Our target is a bacterial HD domain-containing protein: MTHKDTQSDHQPALLERALEIAVQAHLGQRDKAGAPYLFHPVKLALQAESEEAMIVALLHDVVEDADEEWSFEDLREEGFTPTVVEALRCLTKADDEHGTDAGYAKFIQRIKGNKLARRVKLLDLADNMNLLRLETLSEKDLSRQAKYHRAWQELQGD

Our starting binder is a nanobody: QVQLVESGGGLVQAGASLRLSCAASGSIRSFVSNIMGWYRQAPGKQRELVAAIGRGGKKTNYADSVKGRFTISRDRAKNMVYLQMNSLKPEDTAVYYCNFNPWPYFQAISSWGQGTQVTVSS

A model of the two together, with the target as the first chain:
């Protein structure tokens, strides 16, 4: 709160700044169906029920985008709250969480313990399971869908 | 309030090189956190984007007319953006400006400096 009030005479609101950062980070990226990747975080934000969740949805893949090398400290310096940054930290895979089922399970368990991250991840998984955007389904696509559905079940349960 | 000051222009012969500098001062958070661009404006023409560079210095984009000849770079620690201009042509003659490479919302609040004149004679 205090970071916004005195420094932002000509700065966009934090929600608008989050959108700007997401555009900068994802421009030129494409999803599996060949569509602009940027529409993914935007769709999630439009489905979110609070400003904090909208910001987290917009930024949830930004730190993993090596092209621009955003860090969580960079996001704090932009004025995003500790609550938002911690949710983003939960939503960002650690180095040892890539490429294995055990790593992914660890990632999902971390998300489950953070209410804001959990809400955004459920939106993310629902969007990733929208098969209608895919022209065809490979064996890899089907395996990925099973993984997403298991994660979605885990995040809905206690 | 960030201040952006351009320098390094001059009068040169076709085929020569120049290196433009853009120094940021004041409230530099906007500079270090955003895409920056070099723009140019020839007499009687609209200002055009020449080159853009991402926050981390890795993503770059160039106008077709300068690809292969111009290189944009930045030094976030020194609050500088540079434009190395090689193989200069008379049609590169313009006033050169640095500014944010704005997303449409952000562009509405940016302002232009005095720029630096580049004149390329045949």
């Amino acid at each position: 709160m205090t970071h916004k009030d005195t420094q932002s005479d000509h700065q966009p609101a934090l929600l608008e700044r989050a959108l700007e950062i997401a555009v900068q980070a994802h421009l030129g990226q494409r999803d599996k169906a060949g569509a602009p990747y940027l529409f993914h975080p935007v769709k999630l934000a439009l489905q979110a029920e609070s400003e904090e969740a909208m910001i987290v949805a917009l930024l949830h893949d930004v730190v993993e985008d090596a092209d621009e090398e955003w860090s969580f400290e960079d996001l704090r310096e932009e004025g995003f709250t500790p609550t938002v940054v911690e949710a983003l930290r939960c939503l960002t895979k650690a180095d040892d969480e890539h490429g294995t089922d055990a790593g992914y399970a660890k990632f999902i368990q971390r998300i489950k313990g953070n209410k804001l991250a959990r809400r955004v991840k459920l939106l993310d998984l629902a969007d990733n399971m929208n098969l209608l955007r895919l022209e065809t389904l490979s064996e890899k696509d089907l395996s990925r869908q099973a993984k997403y559905h298991r994660a979605w079940q885990e995040l809905q349960g206690d | 309030q960030v201040q952006l000051v351009e320098s390094g222009g001059g009068l040169v012969q076709a085929g020569a090189s120049l290196r433009l500098s853009c120094a940021a001062s004041g409230s530099i958070r906007s500079f270090v956190s955003n895409i920056m661009g070099w723009y140019r404006q020839a007499p009687g023409k609209q200002r055009e984007l020449v080159a853009a560079i991402g926050r981390g210095g890795k993503k770059t984009n160039y106008a077709d007319s300068v690809k292969g000849r111009f290189t944009i770079s930045r030094d976030r620690a020194k609050n500088m953006v540079y434009l190395q201009m090689n193989s200069l042509k008379p049609e590169d003659t313009a006033v050169y400006y640095c500014n944010f490479n704005p997303w449409p919302y952000f562009q509405a609040i940016s302002s232009w400096g005095q720029g630096t004149q580049v004149t390329v004679s045949s």

Numbering runs sequentially along each chain, not by an antibody scheme, and residues are the binder's unless I assign them to the target. Every structure and change in binding I describe is computed, not measured.

The site is largely acidic. One target helix presents E16, R17, L19, E20, V23 and Q24, while nearby the target's W70 sits among D65, D67, E68, E69, D74, E77 and E78. Of the nanobody's binding loops, CDR3 meets the helix, CDR2 meets the acidic patch, and CDR1 spans both. Each round edits the best design so far, which I call the template.

## Round 1: I109→L

With I109→L, predicted binding worsens. In CDR3, I109 rests against target H10. Leucine differs only in branching, yet the variant cannot be placed reliably, and that contact hardly explains why.

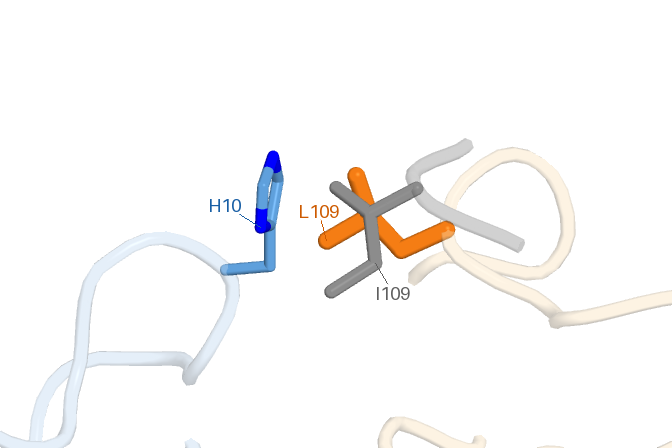
I109→L beside target H10, with the old side chain gray, the new one orange and target residues blue. In every panel, a dashed line is a polar contact in that particular model; the text follows the consensus of the predictions, so the two can differ.

## Round 2: S33→N + Q107→V + I109→R

Against the template, S33→N + Q107→V + I109→R is predicted to make a better binder. In CDR1, N33 keeps serine's hydrogen bonds to target R17 and E78, and its larger side chain also nestles against target W70 and E78. Position 107 still makes no lasting contact, and R109 only grazes the target around H10. The binder shifts, and K59 gains a salt bridge to target D65. We cannot divide the credit here, and all three edits enter the template.

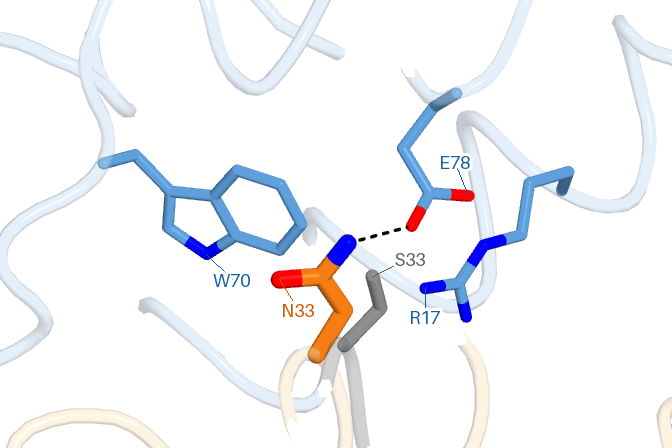
S33→N with target R17, W70 and E78.

## Round 3: N33→F + R55→Y

If we apply N33→F + R55→Y, we expect far weaker binding. In CDR2, R55 forms a salt bridge with target D74, lies against target W70 and hydrogen-bonds to the target backbone at E68 and E69. Tyrosine lacks its charge, and phenylalanine lacks the amide of N33. No dependable complex emerges, and either loss could be responsible.

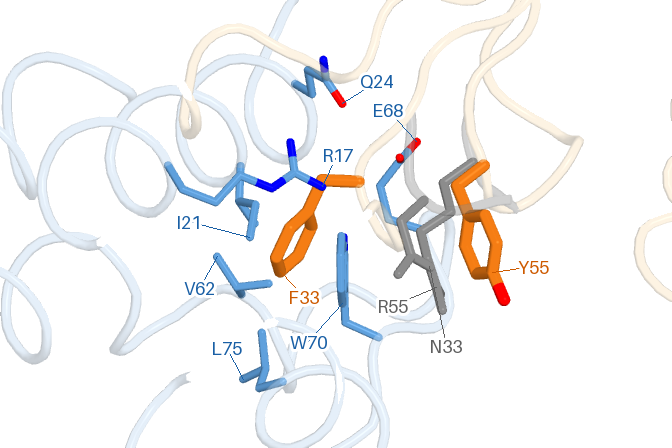
N33→F + R55→Y near target R17, Q24, E68 and W70.

## Round 4: R29→E + R55→G

Modelled binding with R29→E + R55→G worsens sharply, leaving the placement uncertain. In CDR1, R29 leans on target E77 and bonds to its backbone. Glutamate there would probably be repelled, while glycine removes the side chain that pairs with target D74.

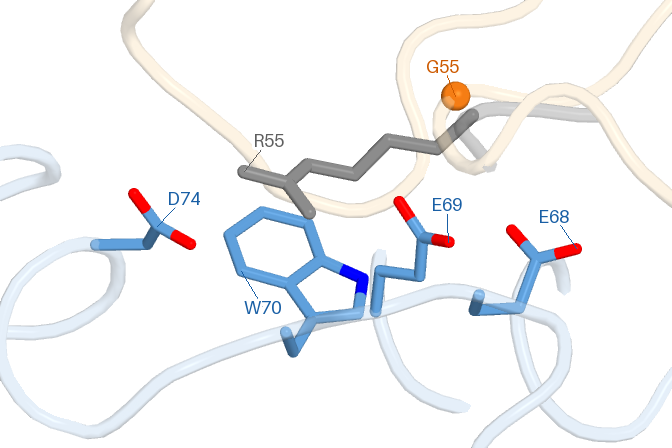
R55→G with target E68, E69, W70 and D74.

## Round 5: G56→R + F106→Y + R109→F

G56→R + F106→Y + R109→F is predicted to leave a poorer binder than the template. Where glycine only brushes the acidic loop, R56 contacts target E69 and pairs with target D74. Position 106 trades target E16 and L19 for target P12 and E20, and F109 finds no steady partner. As the binder shifts, N33 loses its packing against target W70 and E78, which may outweigh the new salt bridge.

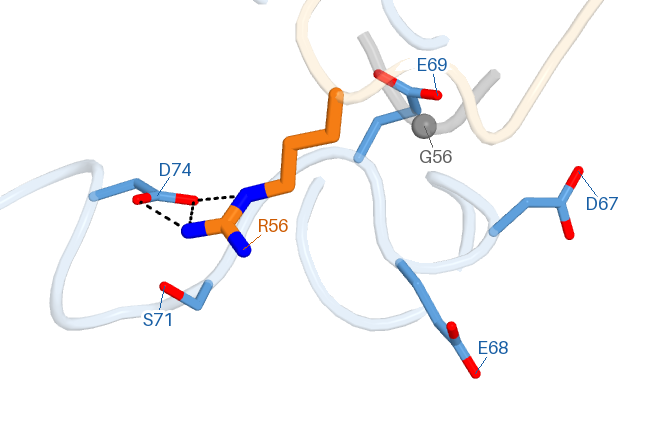
G56→R with target D67, E68, E69 and D74.

## Round 6: R29→K + N34→S + R55→G

Edited by R29→K + N34→S + R55→G, the nanobody is expected to bind much less strongly. Lysine preserves the charge near target E77, but the R55 salt bridge goes again. Serine may also be too short for the hydrogen bonds that N34, in CDR1, makes to target R17 and Q24. We have no trustworthy structure to check.

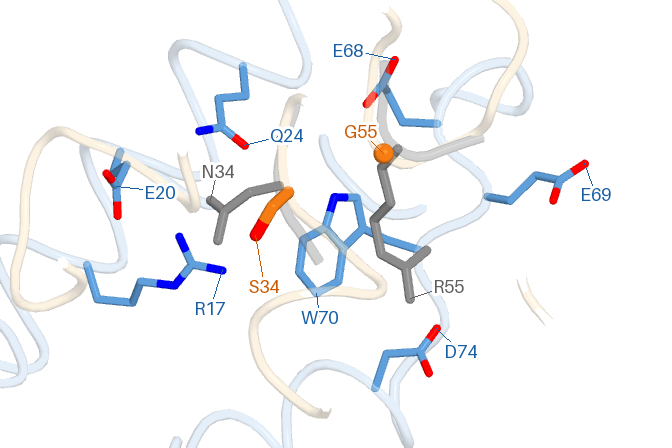
N34→S + R55→G near target R17, Q24, W70 and D74.

## Round 7: I35→S + R109→L

With I35→S + R109→L, computed binding falls steeply, and no clear arrangement survives. In CDR1, I35 holds target Q24 through packing and a backbone hydrogen bond, whereas R109 only skims the target. Lost packing is a plausible cause, though so is losing a positive charge near an acidic surface.

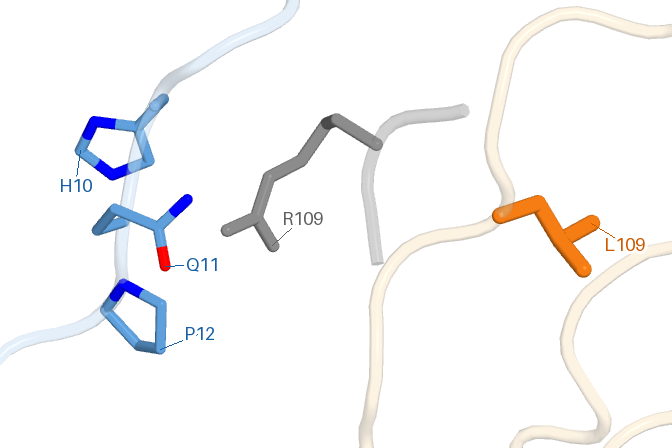
R109→L with target H10, Q11 and P12.

## Round 8: R29→P + R55→P

Against the template, R29→P + R55→P is predicted to give a far poorer binder. The arginines facing target E77 and D74 both disappear, and proline may distort their loops as well. The new contacts remain unresolved.

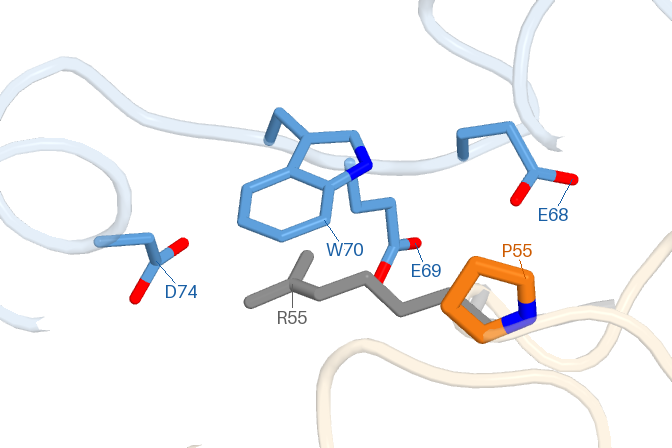
R55→P with target E68, E69, W70 and D74.

## Round 9: N33→F + F106→L

If we make N33→F + F106→L, we expect much weaker binding. Phenylalanine cannot reproduce the side-chain hydrogen bonding of N33 beside target E78, and leucine offers less surface than F106 to target E16 and L19. Without a reliable complex, both explanations stay tentative.

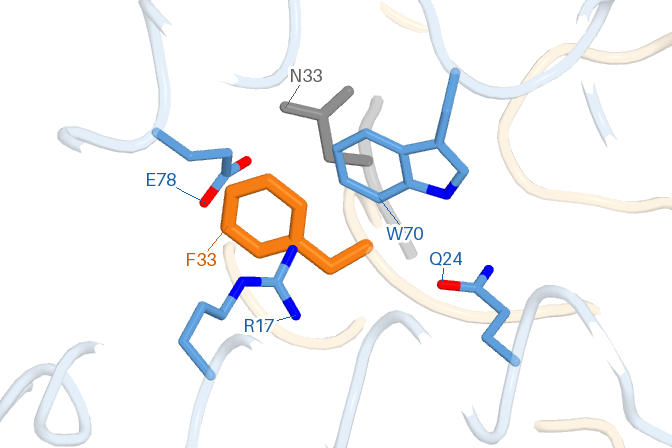
N33→F with target R17, Q24, W70 and E78.

## Round 10: R29→E + N34→T + W103→L

Predicted binding with R29→E + N34→T + W103→L worsens greatly, and the binder finds no convincing fit. The edits put an acid beside target E77, remove the amide serving target R17 and Q24, and shrink the CDR3 side chain covering target V23. Any of these could hurt.

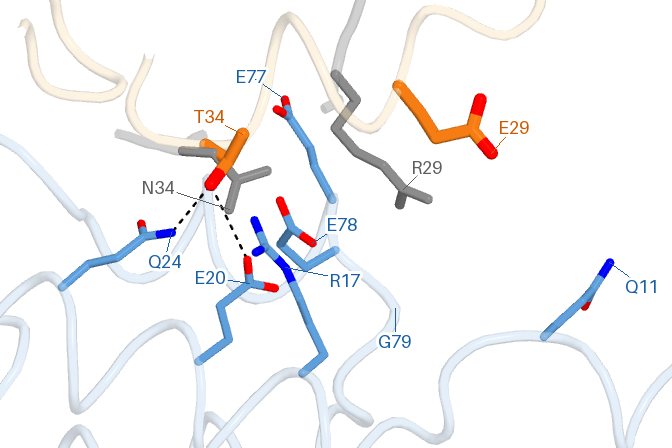
R29→E + N34→T near target R17, Q24 and E77.

## Round 11: W103→V

W103→V alone is predicted to leave a far poorer binder, with no settled position on the target. This template apparently depends on the large tryptophan ring lying against target V23, a nonpolar contact that valine may be too small to supply.

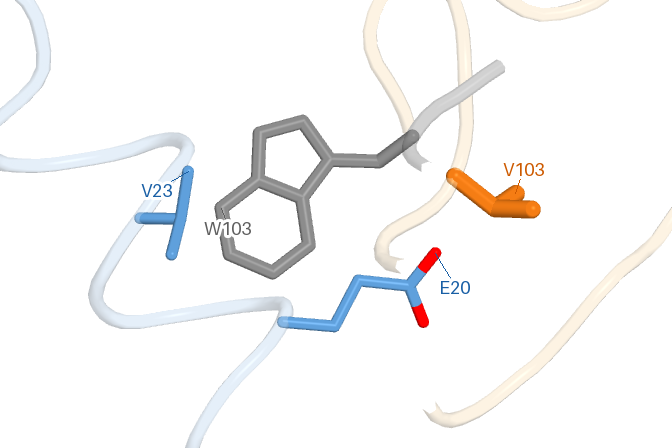
W103→V with target E20 and V23.

## Round 12: N34→Q + K59→Y

Given N34→Q + K59→Y, the nanobody is expected to bind far less strongly. In CDR2, K59 bonds to the backbone of target A25, pairs with target D65 and touches target D67. Tyrosine forfeits the charge, and glutamine may overshoot the partners of N34, but the structure is too uncertain to say.

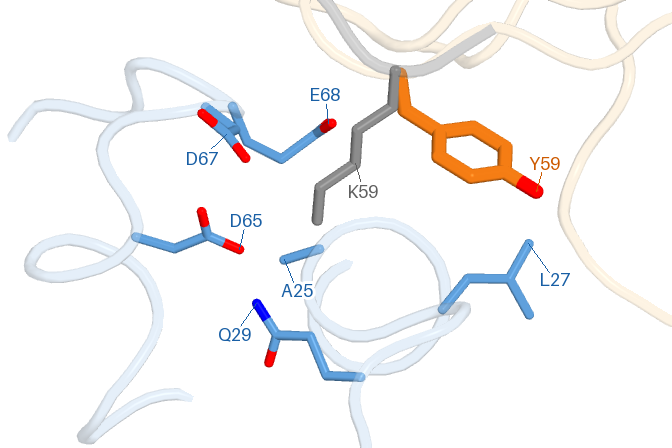
K59→Y with target A25, D65 and D67.

## Round 13: N33→K + W103→M

With N33→K + W103→M, modelled binding drops sharply, and no credible complex appears. Lysine might seem suited to target E78, but it could spoil the compact fit against target W70. Meanwhile, methionine removes the ring covering target V23.

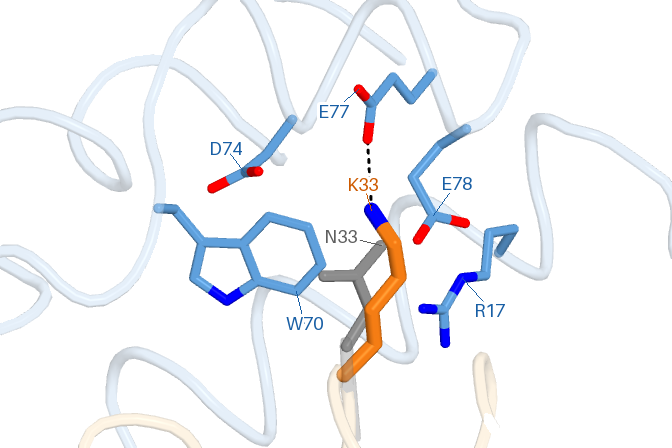
N33→K with target R17, W70 and E78.

## Round 14: P104→F

Against the template, P104→F is predicted to make a better binder. This CDR3 proline has no lasting contact, whereas phenylalanine lies against target V23 and Q24, probably burying more of the helix. The binder shifts, and W103 is left without a steady partner. F104 joins the template.

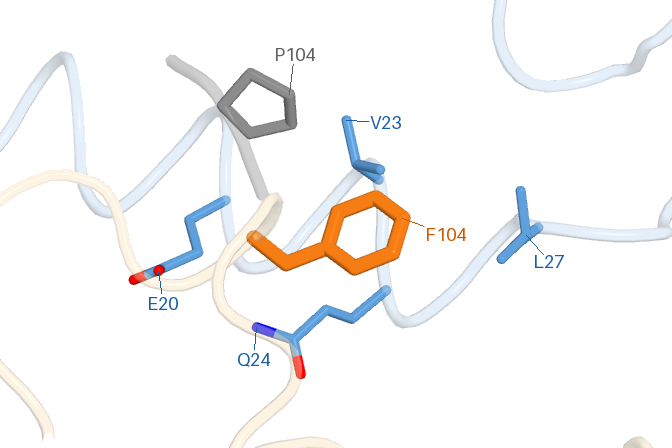
P104→F with target E20, V23, Q24 and L27.

## Round 15: P102→N

If we introduce P102→N, we expect weaker binding. Unlike proline, asparagine at this CDR3 position touches and hydrogen-bonds to target E20. But target Q24 loses both its bond to the I35 backbone and its packing with F104, so the new bond seems to cost more than it brings.

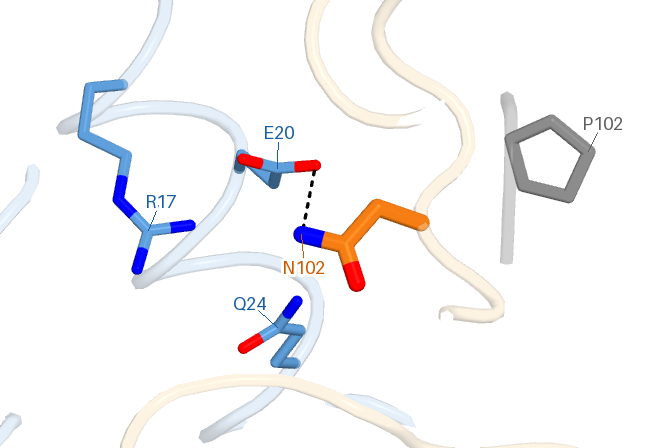
P102→N with target R17, E20 and Q24.

## Round 16: N33→S + I35→R + R109→I

Computed binding with N33→S + I35→R + R109→I worsens greatly. Serine gives up the packing against target W70 and E78, R35 scarcely reaches target Q24, and position 109 is disengaged before and after. In the shifted complex, N34 and F104 also lose their hold on target Q24, and new contacts from K59 and W103 apparently cannot compensate.

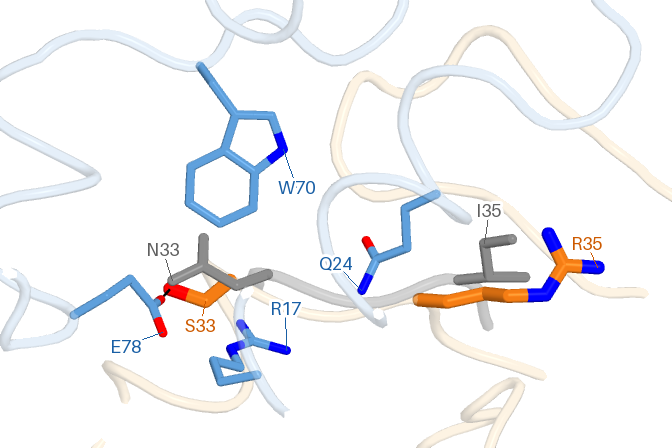
N33→S + I35→R with target R17, Q24, W70 and E78.

## Round 17: N33→S

N33→S by itself is predicted to leave a far poorer binder than the template. Serine still bonds to target E78, but loses the backbone bond to target R17 and the packing against target W70 and E78. This isolates the value of N33 and suggests that it contributes to the gain in round 2.

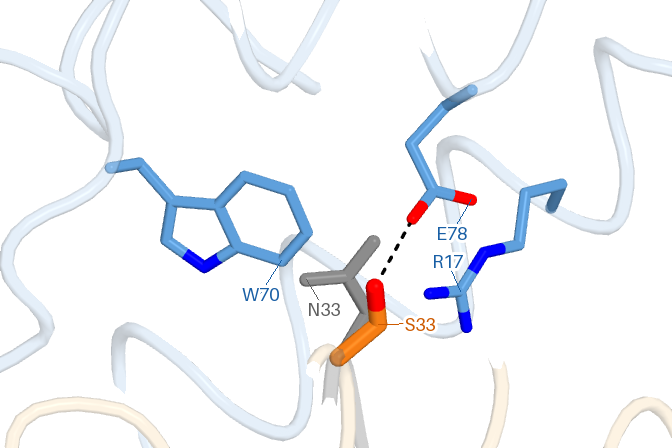
N33→S with target R17, W70 and E78.

## Round 18: W103→V + A108→D

Edited by W103→V + A108→D, the nanobody is expected to bind more strongly. Valine replaces the disengaged tryptophan and lightly touches target V23, Q24 and L27, while position 108 still has no steady contact. R109 gains a salt bridge to target E20, although it also nears the like-charged target R17, and F104 lets go of target Q24.

Why the contrast with round 11? Perhaps F104 now covers target V23, making tryptophan dispensable, though D108 may also contribute. We keep both edits.

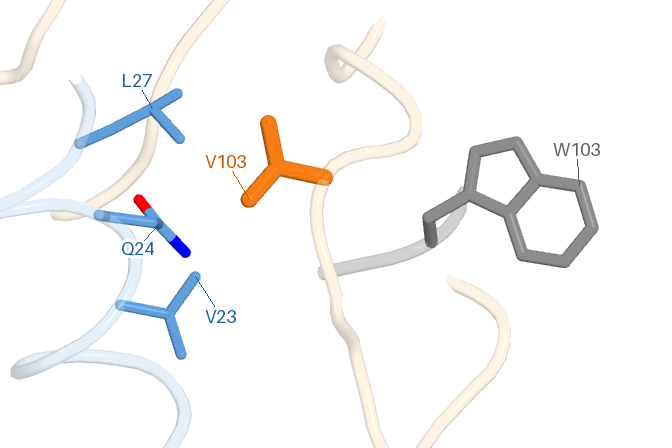
W103→V with target V23, Q24 and L27.

## What the target wants

The best design carries S33→N + W103→V + P104→F + Q107→V + A108→D + I109→R, and is predicted to bind far better than the start: QVQLVESGGGLVQAGASLRLSCAASGSIRSFVNNIMGWYRQAPGKQRELVAAIGRGGKKTNYADSVKGRFTISRDRAKNMVYLQMNSLKPEDTAVYYCNFNPVFYFVDRSSWGQGTQVTVSS

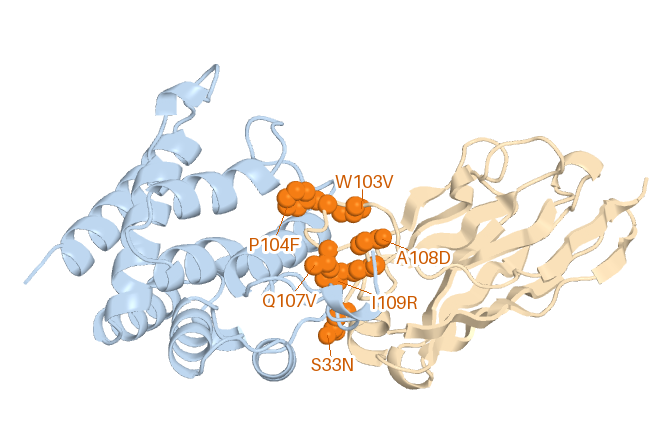
The final complex, with the target pale blue, the binder pale orange and side chains that differ from the start as orange spheres.

The predictions favor asparagine at 33, fitted against target W70 and E78, and a large aromatic side chain over target V23, supplied first by W103 and then by F104. Single edits support both points.

They also appear to favor the amide of N34 and the nonpolar bulk of I35 at target Q24, the ring of F106 along the helix, and positive side chains at 29, 55 and 59 facing target E77, D74 and D65. That evidence comes from combined edits, so it is less certain, as is the value of R109 pairing with target E20.

They disfavor stripping those charges, shrinking N33 or leaving target V23 uncovered. Even a new hydrogen bond or salt bridge can accompany weaker predicted binding when existing packing is lost.